An aspartate sits on a strand of the WWE domain of human DTX2, a probable E3 ubiquitin-protein ligase, and places a negative charge amid a surface of hydrophobic side chains, small polar residues and glycine-containing loops. This surface is the target of a helical minibinder of 74 residues.

Target sequence: SLVQVYTSPAAVAVWEWQDGLGTWHPYSATVCSFIEQQFVQQKGQRFGLGSLAHSIPLGQADPSLAPYIIDLPSWTQFRQDTGTMRAVRR

Starting binder: MTEDEFDRKMFRILKREVEQLKRGEISARELYRRVMRRKEESSERQRKRTLIMLKFTLAANGIDLEDFLREGRR

Predicted starting complex, target first:
């Protein structure tokens, strides 16, 4: 398309989480792609605070992340077994 | 106390309270008042974390957050 002629291929969005010391870390490429897919899929939807429809269960992309869910309304990674919370950004 | 330690402590308390609610030992109104009091006594950052924690704790027990808030406001 015309857009492809005038732009470089768009970089895949890099999603990051902030550790307890304030340092930002990227998710792996596979996990970033999964988060981005879920984010885009949900982008046009209105939701309430209690809705889980806008939760992204990271274990589906990477089994080692099974305890973690991203809560899109609050931009927070929540660890389901401990209650630990980390900020997320795009 | 680190923020992680605080989160784990509050999460343990809230899980116990939701179990009490499920067993009928406290009402939704009573749990609502406890959570709202803790939220009001907290910084803005902690208020957001409290709501996230409540949302996921209720969801883990099959309780919809919006239904809970509606019942608690009565």
């Amino acid at each position: 398309s015309l857009v492809q002629v005038y732009t470089s291929p768009a970089a895949v969005a890099v999603w990051e989480w902030q550790d307890g010391l304030g340092t930002w870390h990227p998710y792996s490429a596979t996990v970033c792609s999964f988060i981005e897919q879920q984010f885009v899929q949900q982008k046009g939807q209105r939701f309430g605070l209690g809705s889980l429809a806008h939760s992204i269960p990271l274990g589906q992309a990477d089994p080692s992340l099974a305890p973690y869910i991203i809560d899109l309304p609050s931009w927070t990674q929540f660890r389901q077994d401990t209650g630990t919370m980390r900020a997320v950004r795009r | 106390m680190t923020e992680d330690e605080f989160d784990r402590k509050m999460f343990r308390i809230l899980k116990r309270e939701v179990e009490q609610l499920k067993r009928g030992e406290i009402s939704a109104r009573e749990l609502y008042r406890r959570v709202m009091r803790r939220k009001e006594e907290s910084s803005e950052r902690q208020r957001k974390r409290t709501l996230i924690m409540l949302k996921f704790t209720l969801a883990a027990n099959g309780i919809d957050l919006e239904d809970f808030l509606r019942e608690g406001r009565r």

All structures and binding effects described here are predicted by computation, and none has been measured at the bench.

Helix 3 of the binder lies against the target's strands, with Lys55 and Phe56 meeting the target's aspartate, Asp71. Helices 1 and 4 reach the flanking loops. Each mutant is made from the working design, the best binder so far, and compared with it. Mutations always refer to the binder.

The first mutant is D4E/K55V/L65S. In the binder, Asp4 pairs with target Arg86, Leu65 rests on target Gly50, and Lys55 forms a salt bridge to target Asp71 while hydrogen bonding to the backbone of target Leu49 and Ser51. In the presence of these mutations, predicted binding is greatly diminished. Glu4 keeps its salt bridge, but Val55 only touches target Gly50 and Ser65 disengages. Losing the lysine's polar bonds is a likely cause, although the combination cannot establish it.

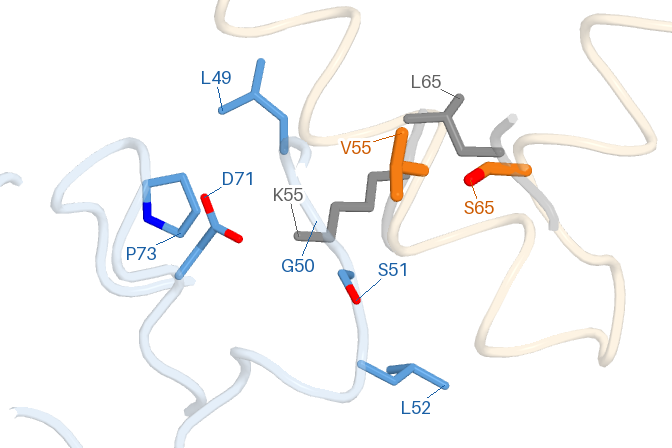
K55V and L65S near target Leu49, Gly50, Ser51 and Asp71, with old side chains gray, new ones orange and target residues blue. Only one of the repeated predictions is pictured each time, with dashes for its possible hydrogen bonds; a bond that most other predictions lack is treated as absent in the text.

D7M replaces a helix 1 aspartate that grazes target residues Thr82 to Met85. This variant is predicted to bind worse. The methionine finds no lasting partner, so it may add hydrophobic surface without burying it. New contacts elsewhere, including a hydrogen bond from binder Lys15 to the backbone of target Asp81, do not compensate.

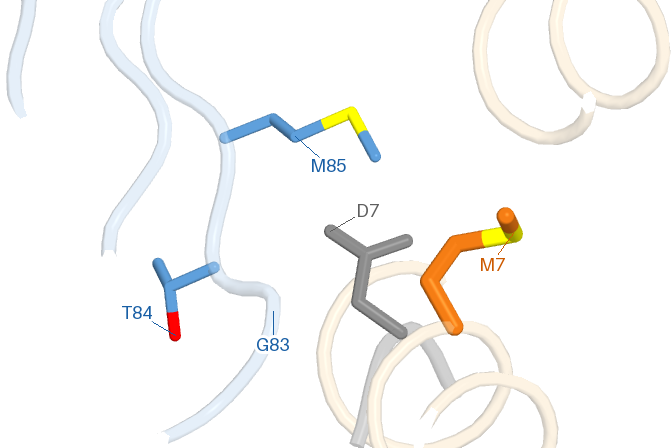
D7M beside target Gly83, Thr84 and Met85.

R16E reverses the charge of a helix 1 residue that has no stable contact with the target. The modelled interaction is essentially unaffected. The glutamate also stays clear of the target, which probably explains the tolerance. The starting binder remains the working design.

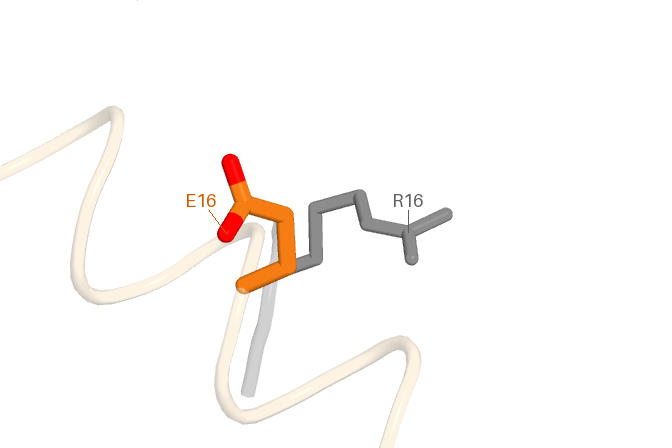
R16E, with no target residue near enough to be drawn.

M53S shortens a helix 3 side chain that lies against target Met85. Due to this mutation, the predicted interaction is reinforced. Ser53 only brushes target Phe78 and Met85, but binder Asp7 and Arg8 now reach target Thr84, and Asp7 hydrogen bonds to the backbone of target Met85. Removing bulk may let helix 1 settle against this strand. M53S joins the working design.

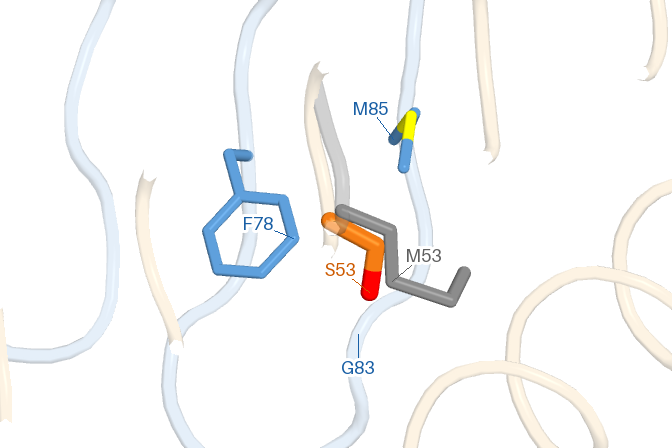
M53S facing target Phe78, Gly83 and Met85.

K48Y/S53L/L65E changes that serine together with binder Lys48, which touches target Ser74, and Leu65, which touches target Gly50. Once these mutations are introduced, the computed interaction weakens sharply. Tyr48 meets target Leu49 and Ser74, Leu53 meets target Gly83 and Met85, and Glu65 hardly reaches the target. Helix 1 loses its contacts with target Thr84, which fits the idea that bulk at binder position 53 interferes, but the other mutations may share the blame.

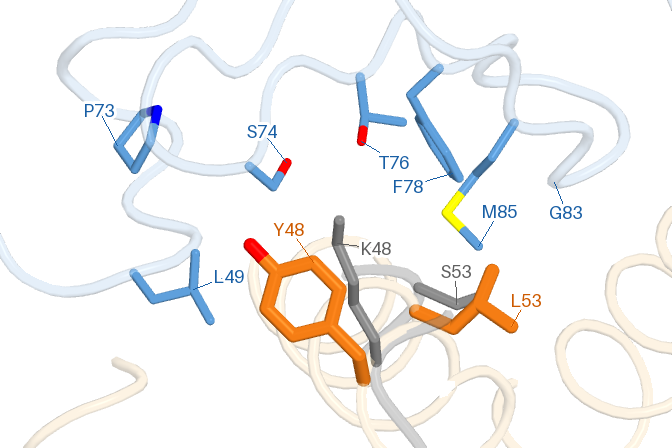
K48Y and S53L among target Leu49, Ser74, Gly83 and Met85.

K48T alters only the lysine that touches target Ser74. In its presence, predicted binding appears unaffected. Thr48 makes no persistent contact, suggesting that the lysine's contribution is small. The mutation is not retained.

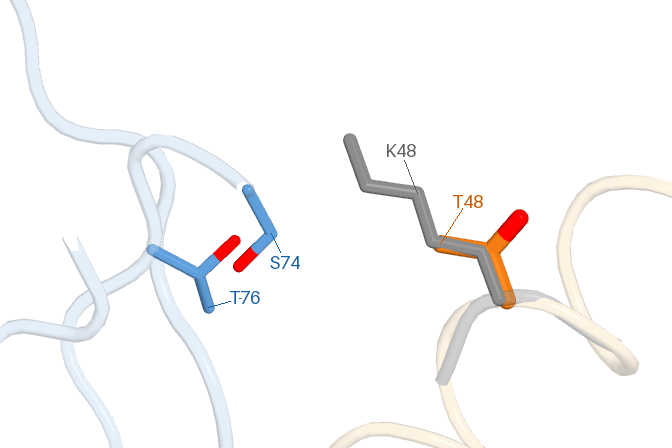
K48T near target Ser74 and Thr76.

F11Q/R49L/I52L involves helices 1 and 3. Binder Phe11 covers target Phe78 and Asp81 to Gly83, Arg49 hydrogen bonds to the backbone of target Met85, and Ile52 lies on target Ser74, Thr76 and Met85. This variant is expected to bind far worse. No reliable bound arrangement emerges, so the new contacts cannot be described and the loss cannot be assigned to any one mutation.

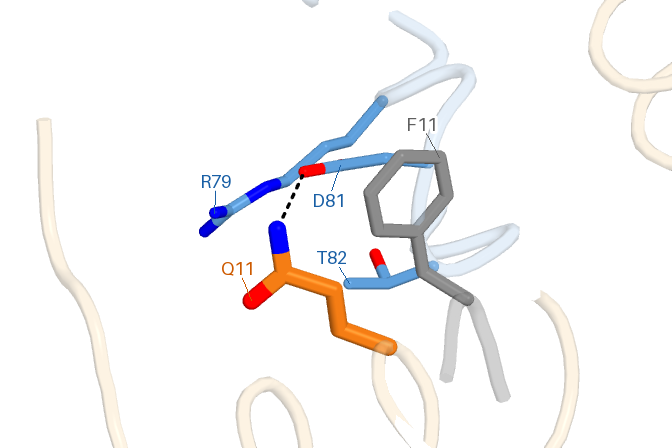
F11Q near target Arg79, Asp81 and Thr82, with the old binder superimposed on the new pose.

F11T exchanges the ring that covers target Phe78 and Asp81 to Gly83 for a small, branched side chain. The predicted interaction with the target is about the same. Thr11 reaches only target Gly83, while binder Arg8 gains target Thr82 and binder Lys15 bonds to the backbone of target Gln80. These neighbours may make up for the missing ring. The working design keeps Phe11.

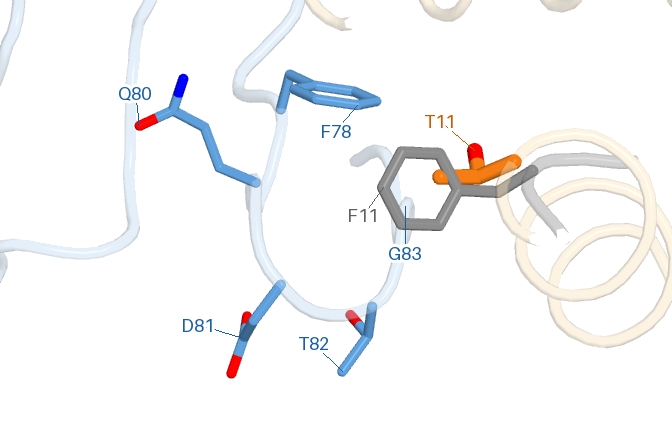
F11T beside target Phe78 and Gln80 to Gly83.

E66D shortens a helix 4 glutamate that hydrogen bonds to the backbone of target Leu49. The mutation leaves the modelled interaction undisturbed. Asp66 merely skims the target loop from Gly48 to Ser51, so the original bond seems to be worth little in this setting. Glu66 stays in the working design.

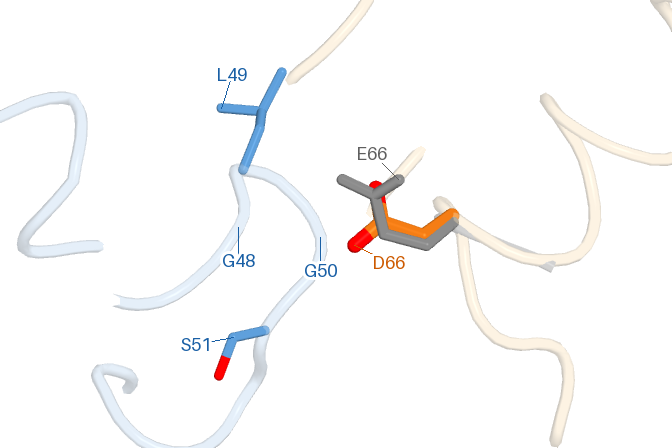
E66D at the target loop from Gly48 to Ser51.

F11M puts a flexible hydrophobic chain in place of the ring lying on target Phe78 and Asp81 to Gly83. Once it is introduced, the predicted interaction weakens. Met11 retains target Phe78, Thr82 and Gly83 but loses Asp81. Threonine gives up more without penalty, so the contacts alone do not explain this result.

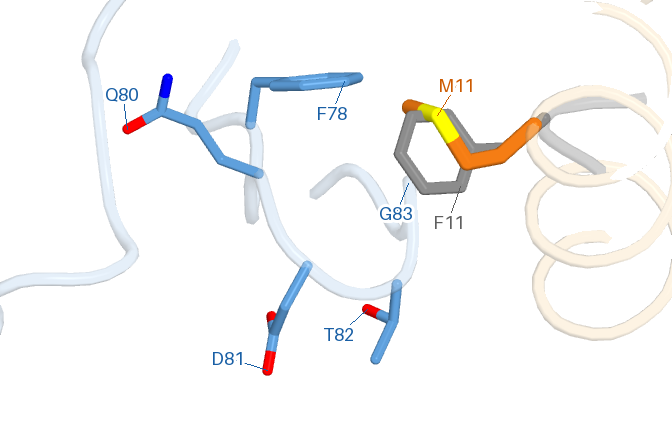
F11M against target Phe78, Asp81, Thr82 and Gly83.

F11M/F56I/E66Y combines the same replacement with changes to binder Phe56, which nestles among target Leu52, Ile69, Asp71 and Phe78, and Glu66, which bonds to target Leu49. In the presence of these mutations, computed binding is severely diminished, and the binder cannot be placed with confidence. F11M is already unfavourable alone, and removing both rings that meet target Phe78 may compound the damage.

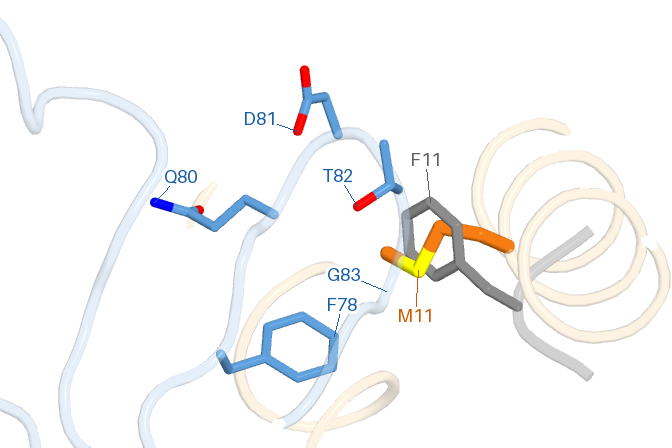
The F11M mutation of this combination, with target Phe78 and Gln80 to Gly83.

E40A/F56Y/E66D changes binder Glu40, which lies on helix 2 without a target partner, along with the ring beside target Asp71 and the glutamate bonded to target Leu49. For this variant, the interface is predicted to bind better. Tyr56 still lies against target Ile69 and Phe78 and adds hydrogen bonds to target Ser55 and Asp71. Asp66 now bonds to the backbone of target Leu49 and Gly50, while Ala40 remains out of contact.

Tyrosine plausibly suits this site because it offers a ring to the hydrophobic residues and a hydroxyl to the polar ones. Its effect is not isolated, however, and E66D, though neutral alone, engages the loop more closely here. All three mutations enter the working design.

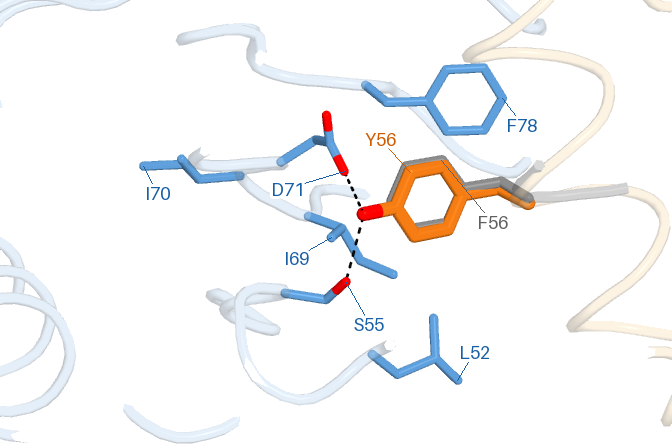
F56Y among target Ser55, Ile69, Asp71 and Phe78.

S42M replaces a binder loop serine that has no regular contact with the target. The predicted interaction benefits slightly. Met42 makes no direct contact either, although binder Phe11 gains target Gln80, binder Asp64 gains target Gly50, and some helix 1 contacts lapse. Any effect is probably indirect. S42M is carried forward.

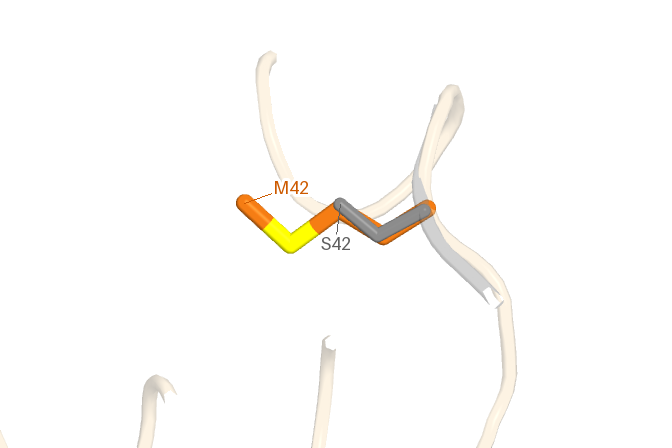
S42M in a binder loop, with no target residue close enough to show.

D64E lengthens the loop aspartate that now touches target Gly50. With this mutation, the computed interaction is largely undisturbed. Glu64 only grazes target Gly50 and Leu52, and binder Leu65 and Asp66 lose some of their hold on that loop, which suggests that this edge of the interface has some slack. Asp64 is kept.

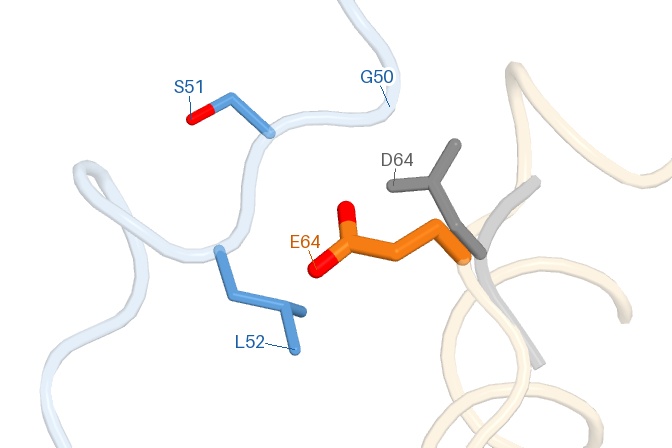
D64E near target Gly50, Ser51 and Leu52.

I52K places a charge where binder Ile52 lies across target Ser74, Thr76, Phe78 and Met85. Once it is introduced, the modelled interaction persists at about the same strength. Lys52 keeps most of that packing, reaches target Asp71 and hydrogen bonds to target Ser74. Its hydrocarbon stem probably stands in for isoleucine while its tip finds polar company. The working design is unchanged.

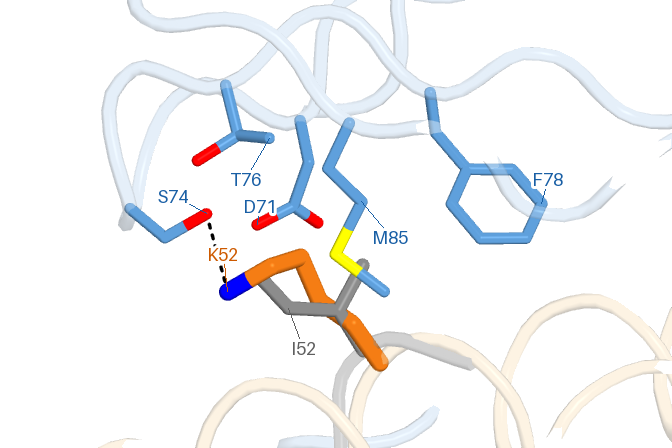
I52K over target Asp71, Ser74, Thr76, Phe78 and Met85.

K48R/S53A/A59E alters binder Lys48, now without a steady partner, Ser53, which brushes target Phe78 and Met85, and Ala59, which sits on target Leu52. In the presence of these mutations, predicted binding is diminished. The first two replacements behave like their predecessors, but Glu59 leaves target Leu52, and binder Lys55 loses its bond to the backbone of target Leu49. A charge beside a leucine may unsettle this loop, although A59E is not tested alone.

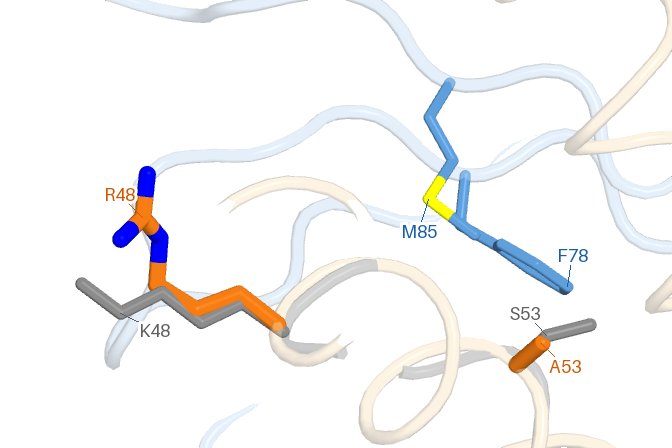
S53A and K48R, with target Phe78 and Met85.

R49M/K55W/Y56H replaces the binder's arginine bonded to target Met85, its lysine linking target Asp71 to the loop backbone, and its tyrosine bonded to target Ser55 and Asp71. This variant is predicted to bind far worse. Met49 still touches target Met85, Trp55 spreads over the loop and bonds to the backbone of target Gly50, and His56 meets target Ile69 and Phe78. Yet the original polar bonds of these positions are gone, including those to target Asp71. Broad packing appears to be a poor substitute, though the individual costs cannot be separated.

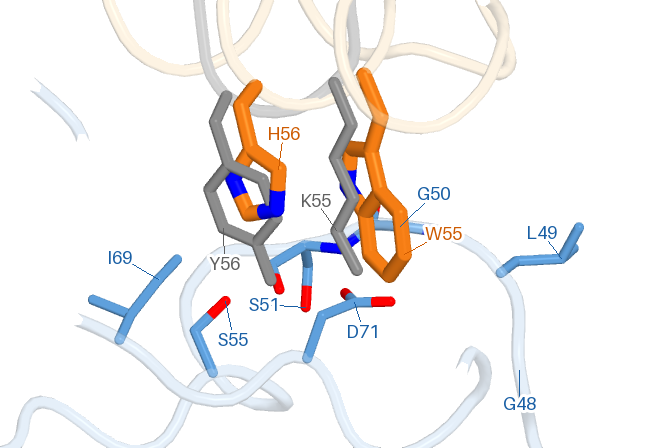
K55W and Y56H with target Gly48 to Ser51, Ser55, Ile69 and Asp71.

D64L makes the binder residue next to target Gly50 hydrophobic. The expected interaction with the target is essentially unaffected. Leu64 lies against target Leu52 instead, and nearby contacts are both gained and lost. As with glutamate, the position seems permissive, and the mutation is not adopted.

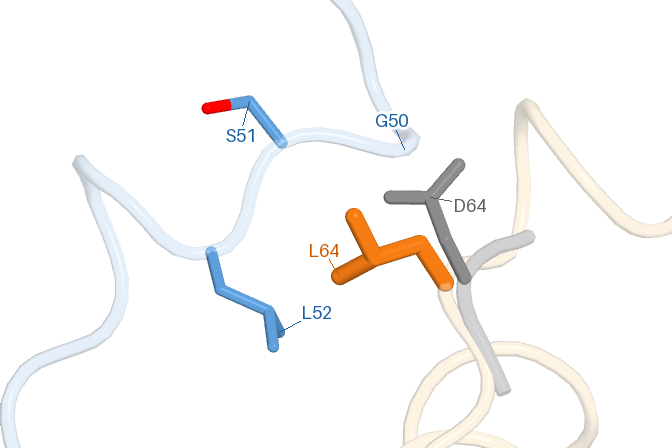
D64L beside target Gly50, Ser51 and Leu52.

The best design of the series carries E40A/S42M/M53S/F56Y/E66D. Its interface is modelled with confidence, and it is predicted to bind far better than the starting binder.

Final binder: MTEDEFDRKMFRILKREVEQLKRGEISARELYRRVMRRKAEMSERQRKRTLISLKYTLAANGIDLDDFLREGRR

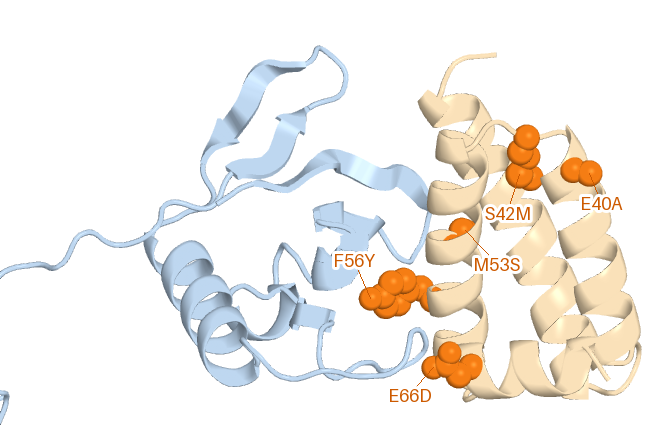
The final complex, with the target pale blue, the binder pale orange and side chains that differ from the start as orange spheres.

The predictions favour a binder whose helix 3 satisfies target Asp71 while covering the hydrophobic surface around it. Lysine at binder position 55 links that aspartate to the neighbouring loop backbone, and tyrosine at 56 bonds to it while lying on target Ile69 and Phe78. The evidence for both comes from combined mutations. The clearest single gain is at binder position 53, where a small serine is preferred to methionine opposite target Met85. Position 52 accepts either isoleucine or lysine, each offering hydrocarbon surface to target Thr76 and Met85.

Around this centre, the favoured binder uses Asp4 to pair with target Arg86, Arg49 to bond to the backbone of target Met85, and Ala59, Leu65 and Asp66 to hold the target loop from Gly48 to Leu52. Binder position 11 takes phenylalanine or threonine, and positions 16, 48 and 64 tolerate the single replacements tried. The predictions disfavour methionine at 7 or 11, as well as combinations that restore bulk at 53, put glutamate at 59 or 65, or strip away the polar bonds to target Asp71.